Target, human UPF0696 protein C11orf68: EDGFTAEHLAAEAMAADMDPWLVFDARTTPATELDAWLAKYPPSQVTRYGDPGSPNSEPVGWIAVYGQGYSPNSGDVQGLQAAWEALQTSGRPITPGTLRQLAITHHVLSGKWLMHLAPGFKLDHAWAGIARAVVEGQLQVAKVSPRAKEGGRQVICVYTDDFTDRLGVLEADSAIRAAGIKCLLTYKPDVYTYLGIYRANRWHLCPTLYESRFQLGGSARGSRVLDRANNVELT

Starting design, a 97-residue minibinder: DPEEKEELIEKLIELIRRALERARRLAEEGRVDEAKWLLIKARIIAYIYAEMTGDPELVREVMREAVEILREIAEKTGDPKAEEALKLAEERLKSVE

Co-folded model of the target and the binder:
Amino acid sequence: EDGFTAEHLAAEAMAADMDPWLVFDARTTPATELDAWLAKYPPSQVTRYGDPGSPNSEPVGWIAVYGQGYSPNSGDVQGLQAAWEALQTSGRPITPGTLRQLAITHHVLSGKWLMHLAPGFKLDHAWAGIARAVVEGQLQVAKVSPRAKEGGRQVICVYTDDFTDRLGVLEADSAIRAAGIKCLLTYKPDVYTYLGIYRANRWHLCPTLYESRFQLGGSARGSRVLDRANNVELT
Amino acid sequence: DPEEKEELIEKLIELIRRALERARRLAEEGRVDEAKWLLIKARIIAYIYAEMTGDPELVREVMREAVEILREIAEKTGDPKAEEALKLAEERLKSVE
């Protein structure tokens, strides 16, 4: 195990956040234009820094689709950060319950299902399915990383608006599976991202709250979902 | 690998500088909400640095820079959003020194 994989990925994600995004916004763009946009910007061909032969000539940090019902609501992230800093000096134990309560108190409730796929047809097909689900209203917002020079796996993030709403998170998992996605999914509340908490942290917190595995015939939902904190299957 | 750790640390520091510089430019244009978001990002990056190095001082430096940026916005524009953000940032900085 390398000790800095999560931090390296976090740094790359932060850099990507600050570069231009390619966005299909269903709130302002007719749904009939989606297929042409997907054909123009397949994530396996959109390059991070605008390589020759790619559809983009400038850097792209993320490719995103916003659904018609998407309403940005980050909550009180600055208050969350301040409370986190105060908590660390308070002597109180820092546990998953502590993080959950901070998120609730500051209304920083969003989270995301994550999937990692190699560049190519499978990635582009999965993204197209997710993008259609967003535009059709089954999902709210999703983004996918562009192709890196090394050709490593890319990530699709599918957001939900309240990680404490277990049914809502499971409904998003079902919508992802209905789009034909069969790979492993992991779910991470945004509170961990906003506090810079990744897998290797001094509090031994697990930022992955749920794992979802495709399951043929075992569940009406098409997946088996494990609660990582309690090692309990939810489905 | 110590060389990979040092390279990653340098990347984190550069990302903070980039975020703070953009926040300052947005502040000069009166774009308070966008500047605040970049200040949030700078703090997140500083948290990652602090966890990797065990040194929390960069977080405090980012907080000091955020107060300075917000003060300049508030003084230049008189925008109530900037004044509220400044008050909160000052209170937060005071709580950690």

The site combines the target's N-terminal stretch (Phe4 to Met18), a helix carrying Gln78, Gln81 and Glu85, and the segment from Tyr194 to Arg202. Binder helix 2 touches all three, helix 1 lies along the first, and helix 4 reaches the second. All structures and binding outcomes here are computed predictions, not laboratory measurements.

## Mutant 1: Arg92Leu

With Arg92Leu, predicted binding holds steady. On binder helix 4, arginine rests against target Gln78 and Ala82, whereas leucine meets Ala82 and Glu85. Binder Arg43 also loses its salt bridge to target Glu85. The charge at 92 appears dispensable, and the starting sequence remains the working design.

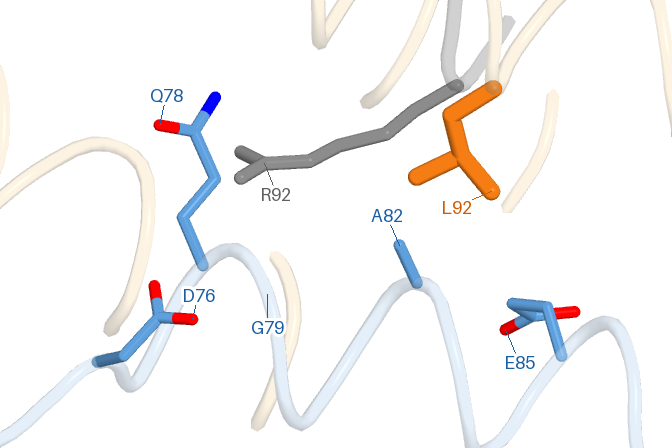
Arg92Leu near target Gln78, Ala82 and Glu85, with the old side chain gray, the new one orange and target residues blue. Only one of the repeated predictions is pictured each time, with dashes for its possible hydrogen bonds; the discussion ignores those that don't recur across predictions.

## Mutant 2: Leu8Glu and Leu15Lys

In the Leu8Glu, Leu15Lys mutant, the modelled interaction is greatly weakened. Both helix 1 leucines cover the target's N-terminal helix: Leu8 at Glu7 and His8, Leu15 at Ala11, Ala15 and Met18. The new glutamate hydrogen-bonds to target His8, and the lysine pairs with Glu12 but leaves Met18. Binder Arg18 also loses its salt bridge to target Asp19. The new polar contacts probably cannot repay the lost hydrophobic packing, though neither mutation is tested alone.

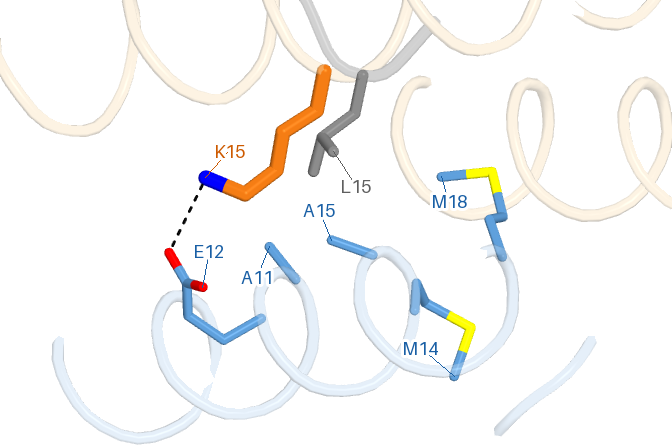
Leu15Lys beside target Ala11, Glu12, Ala15 and Met18.

## Mutant 3: Leu39Met, Met63Ile and Arg92Lys

Together, Leu39Met, Met63Ile and Arg92Lys are predicted to leave binding about unchanged. Before and after, binder position 39 has no lasting target contact and 63 only grazes target Glu85. Lys92 trades target Gln78 for a salt bridge to Glu85, with no evident benefit. None is kept.

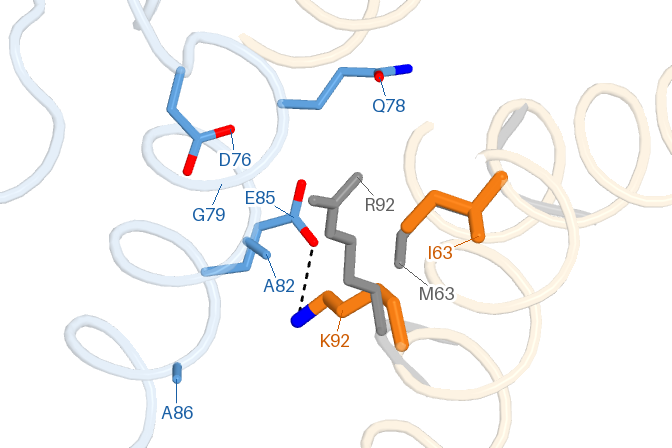
Arg92Lys and Met63Ile near target Gln78, Ala82 and Glu85.

## Mutant 4: Arg43Leu and Arg92Ala

With Arg43Leu and Arg92Ala, the binder is expected to hold the target more firmly. Leu43, on helix 2, still meets target Gln81 but cannot pair with Glu85. Ala92 keeps only target Ala82, while binder Leu88 and Ala85 engage target Gln78, the latter through a backbone hydrogen bond. A smaller residue at 92 may let helix 4 settle closer. Both mutations enter the working design.

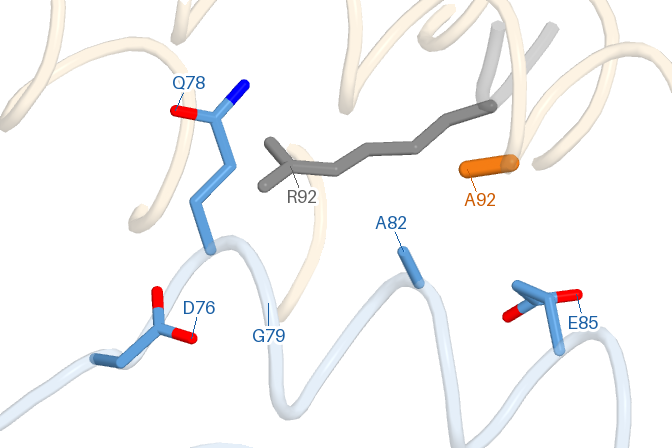
Arg92Ala facing target Gln78, Ala82 and Glu85.

## Mutant 5: Leu43Met

With Leu43Met, computed binding weakens slightly. Leucine sits against target Gln81, while the more flexible methionine merely brushes Gln81 and Glu85. The backbone hydrogen bond between binder Ala85 and target Gln78 also disappears. Looser packing may explain the small loss, and Leu43 stays.

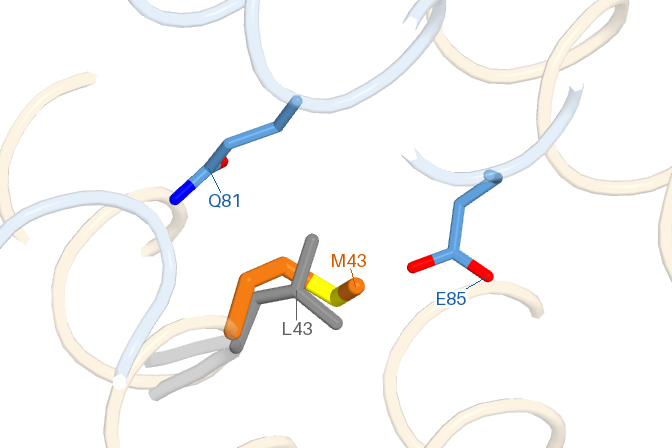
Leu43Met beside target Gln81 and Glu85.

## Mutant 6: Leu43Arg and Ala89Ile

In the Leu43Arg, Ala89Ile mutant, the predicted interaction is strengthened. The restored arginine lies against target Gln81 and adds a hydrogen bond that leucine cannot offer. On helix 4, position 89 loses its faint contact with target Gln78. Arginine's polar tip is a plausible cause, though the mutations are not separated here. The working design now differs from the start by Ala89Ile and Arg92Ala.

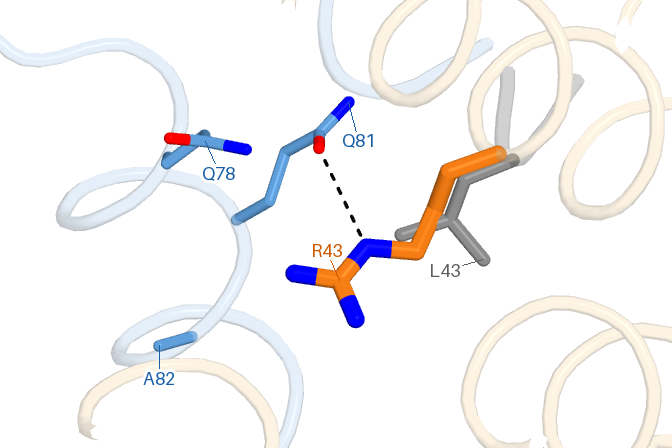
Leu43Arg among target Gln78, Gln81 and Ala82.

## Mutant 7: Ile44His and Ala85Tyr

Ile44His with Ala85Tyr is predicted to weaken binding sharply. Ile44, midway along helix 2, nestles against target Met14 and Tyr194. Histidine abandons Met14, touches target Leu195, and hydrogen-bonds to Gln81 and the Tyr194 backbone. Binder Tyr85 leans on target Gln78, which alanine only skimmed. Placing a polar ring in a hydrophobic patch is probably costly, although the bulky tyrosine may contribute. Both are dropped.

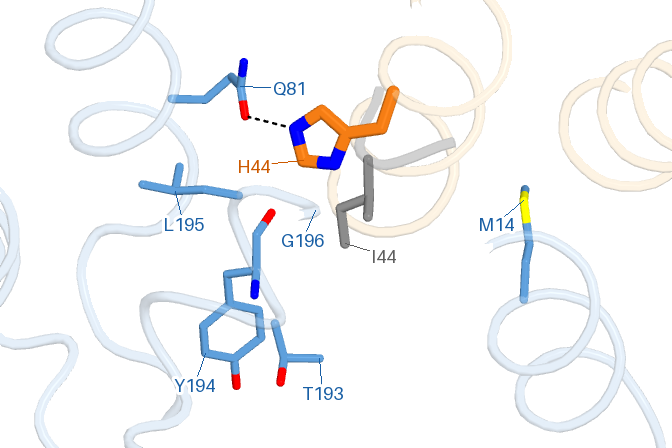
Ile44His among target Met14, Gln81, Tyr194 and Leu195.

## Mutant 8: Leu15Met and Leu38Ile

With Leu15Met and Leu38Ile, the modelled binder holds the target about as firmly. Met15 keeps target Ala11 and Ala15 but loses Met18, which binder position 38 touches as either residue. This surface seems to tolerate swaps that stay hydrophobic. The working design is unchanged.

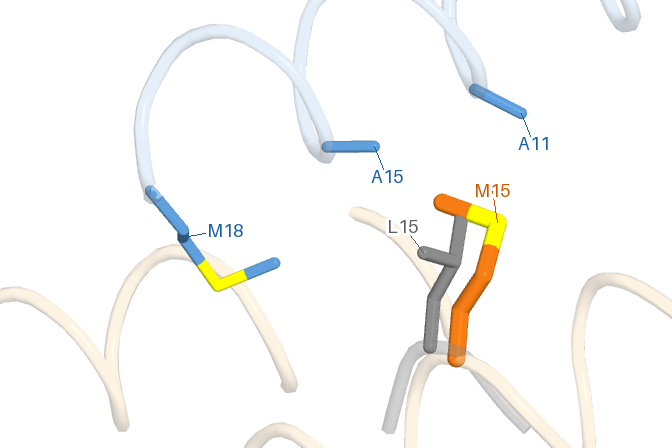
Leu15Met over target Ala11, Ala15 and Met18.

## Mutant 9: Val59Thr and Ile89Ala

With Val59Thr and Ile89Ala, predicted binding stays level. Position 59, on helix 3, hardly reaches target Glu85 either way, and Ala89 again grazes target Gln78. Binder Arg43 regains its salt bridge and Ala85 its backbone hydrogen bond, but Lys5 and Met52 release target Phe4. These shifts may cancel, and neither mutation is retained.

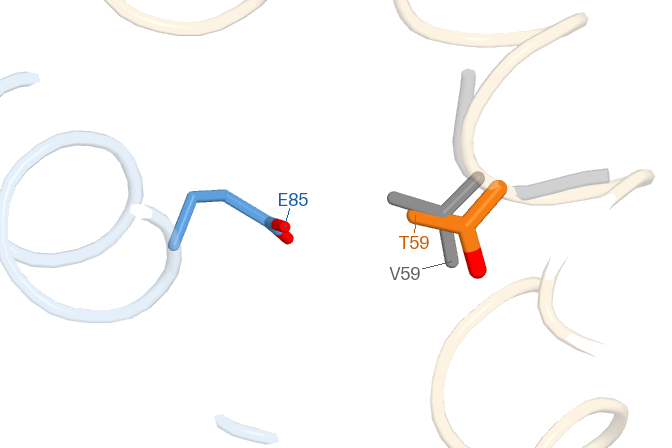
Val59Thr near target Glu85.

## Mutant 10: Val67Leu and Ile89Ala

In the Val67Leu, Ile89Ala mutant, the computed interaction is slightly strengthened. Ala89 lightly touches target Gln78, and the same two polar contacts return, this time without losing target Phe4. Position 67, on helix 3, makes no stable target contact as either residue, so contacts do not explain its role. Both mutations enter the working design.

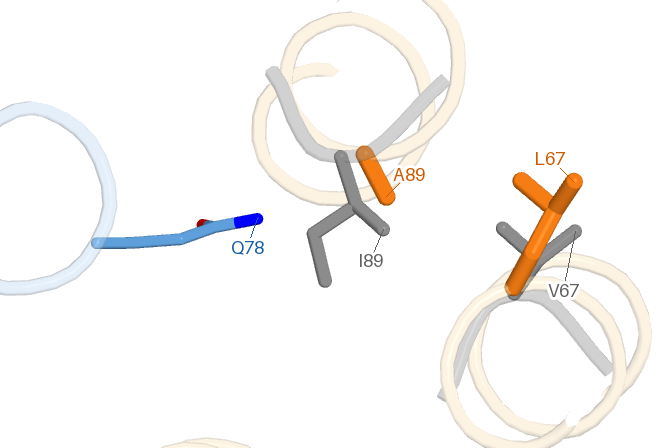
Ile89Ala and Val67Leu, shown with target Gln78.

## Mutant 11: Leu67Val and Ala85Ser

Leu67Val with Ala85Ser is predicted to leave binding much the same. Binder Ser85 keeps the backbone hydrogen bond to target Gln78 and adds another through its hydroxyl, perhaps merely replacing a bond to water. Val67 remains off the interface. Neither mutation is adopted.

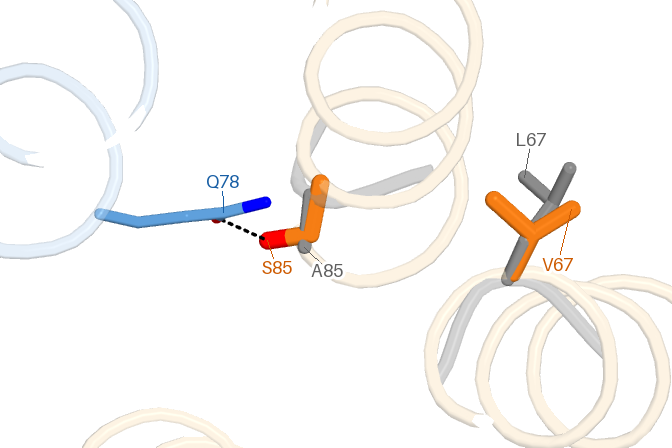
Ala85Ser and Leu67Val, shown with target Gln78.

## Mutant 12: Leu67Val and Ala85Lys

With Leu67Val and Ala85Lys, the binder is expected to hold on about as firmly. Lys85 preserves the backbone hydrogen bond and lies along target Gln78, while Val67 stays clear of the target. Binder Leu88 gains target Gly79 and Ala82, possibly offset by binder Lys11 losing its salt bridge to target Glu12. The working design stands.

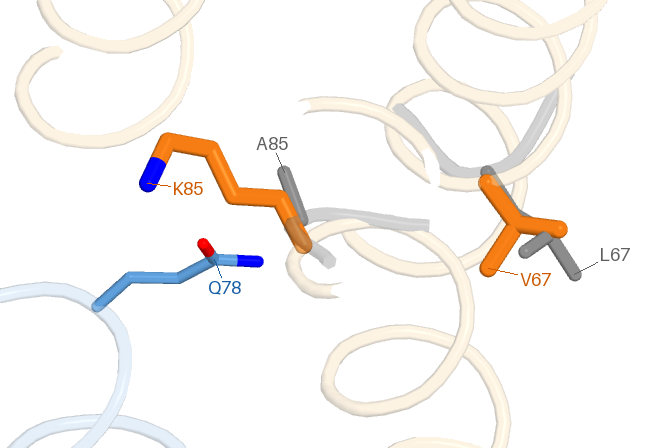
Ala85Lys and Leu67Val, shown with target Gln78.

## Mutant 13: Val32Pro and Leu67Val

With Val32Pro and Leu67Val, modelled binding holds steady. Neither binder position engages the target before or after. Proline often disrupts helices, but is probably tolerated here because it sits at the start of helix 2. Neither mutation is carried forward.

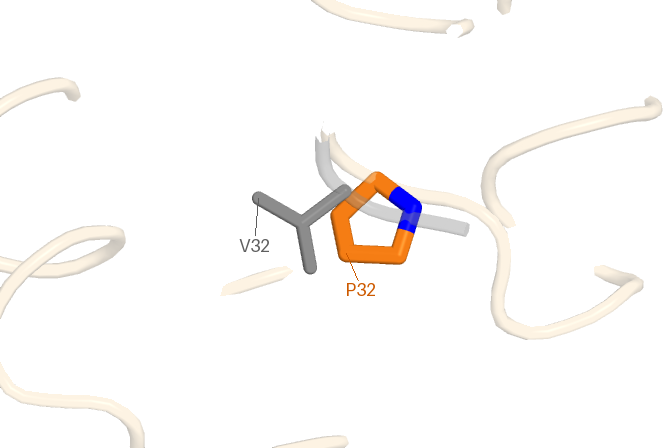
Val32Pro, with no target residue near enough to draw.

## Mutant 14: Leu67Val and Ala85Arg

In the Leu67Val, Ala85Arg mutant, the predicted interaction is weakened. Binder Arg85 keeps alanine's backbone hydrogen bond and adds packing against target Gln78, while Val67 stays off the interface. Mutants 11 and 12 differ from this one only at 85, which implicates arginine. Its contacts resemble lysine's and do not explain the loss. Both mutations are discarded.

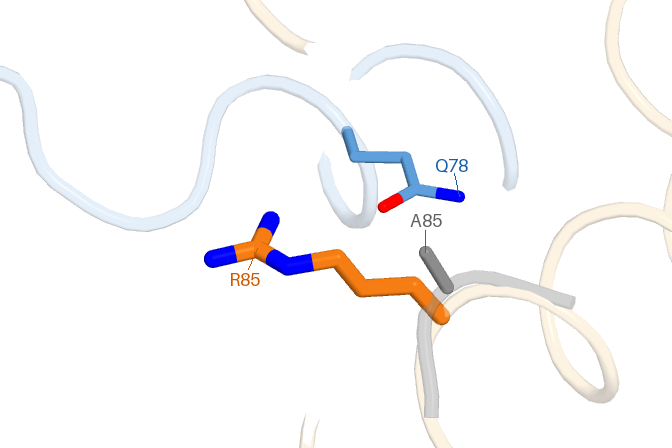
Ala85Arg beside target Gln78.

## What the predictions favor

The best design is mutant 10, predicted to bind far better than the start while differing only by Val67Leu and Arg92Ala.

Final design: DPEEKEELIEKLIELIRRALERARRLAEEGRVDEAKWLLIKARIIAYIYAEMTGDPELVREVMREALEILREIAEKTGDPKAEEALKLAEEALKSVE

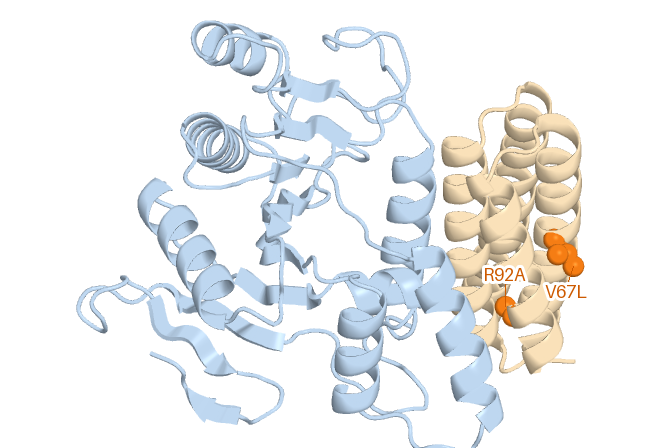
The final complex, with the target pale blue, the binder pale orange, and the Val67Leu and Arg92Ala side chains as orange spheres.

The predictions favor a hydrophobic center. Binder Leu8, Leu15 and Leu38 cover the target's N-terminal helix, Ile44 and Ile45 meet target Met14, and the aromatic Trp37 and Tyr47 reach target Tyr194 and Trp84, respectively. Around them, binder Lys41, Arg43 and Glu51 pair with target Asp17, Glu85 and Arg202. Many of these positions are never varied, so their importance is inferred from contacts.

On binder helix 4, alanine suits 92, particularly alongside Arg43, and is sufficient at 85, where serine and lysine are tolerated. The models disfavor arginine at 85, charges at 8 and 15 together, and histidine at 44 combined with tyrosine at 85. Above all, they suggest keeping hydrophobic packing on this target even when a polar replacement offers a new hydrogen bond or salt bridge.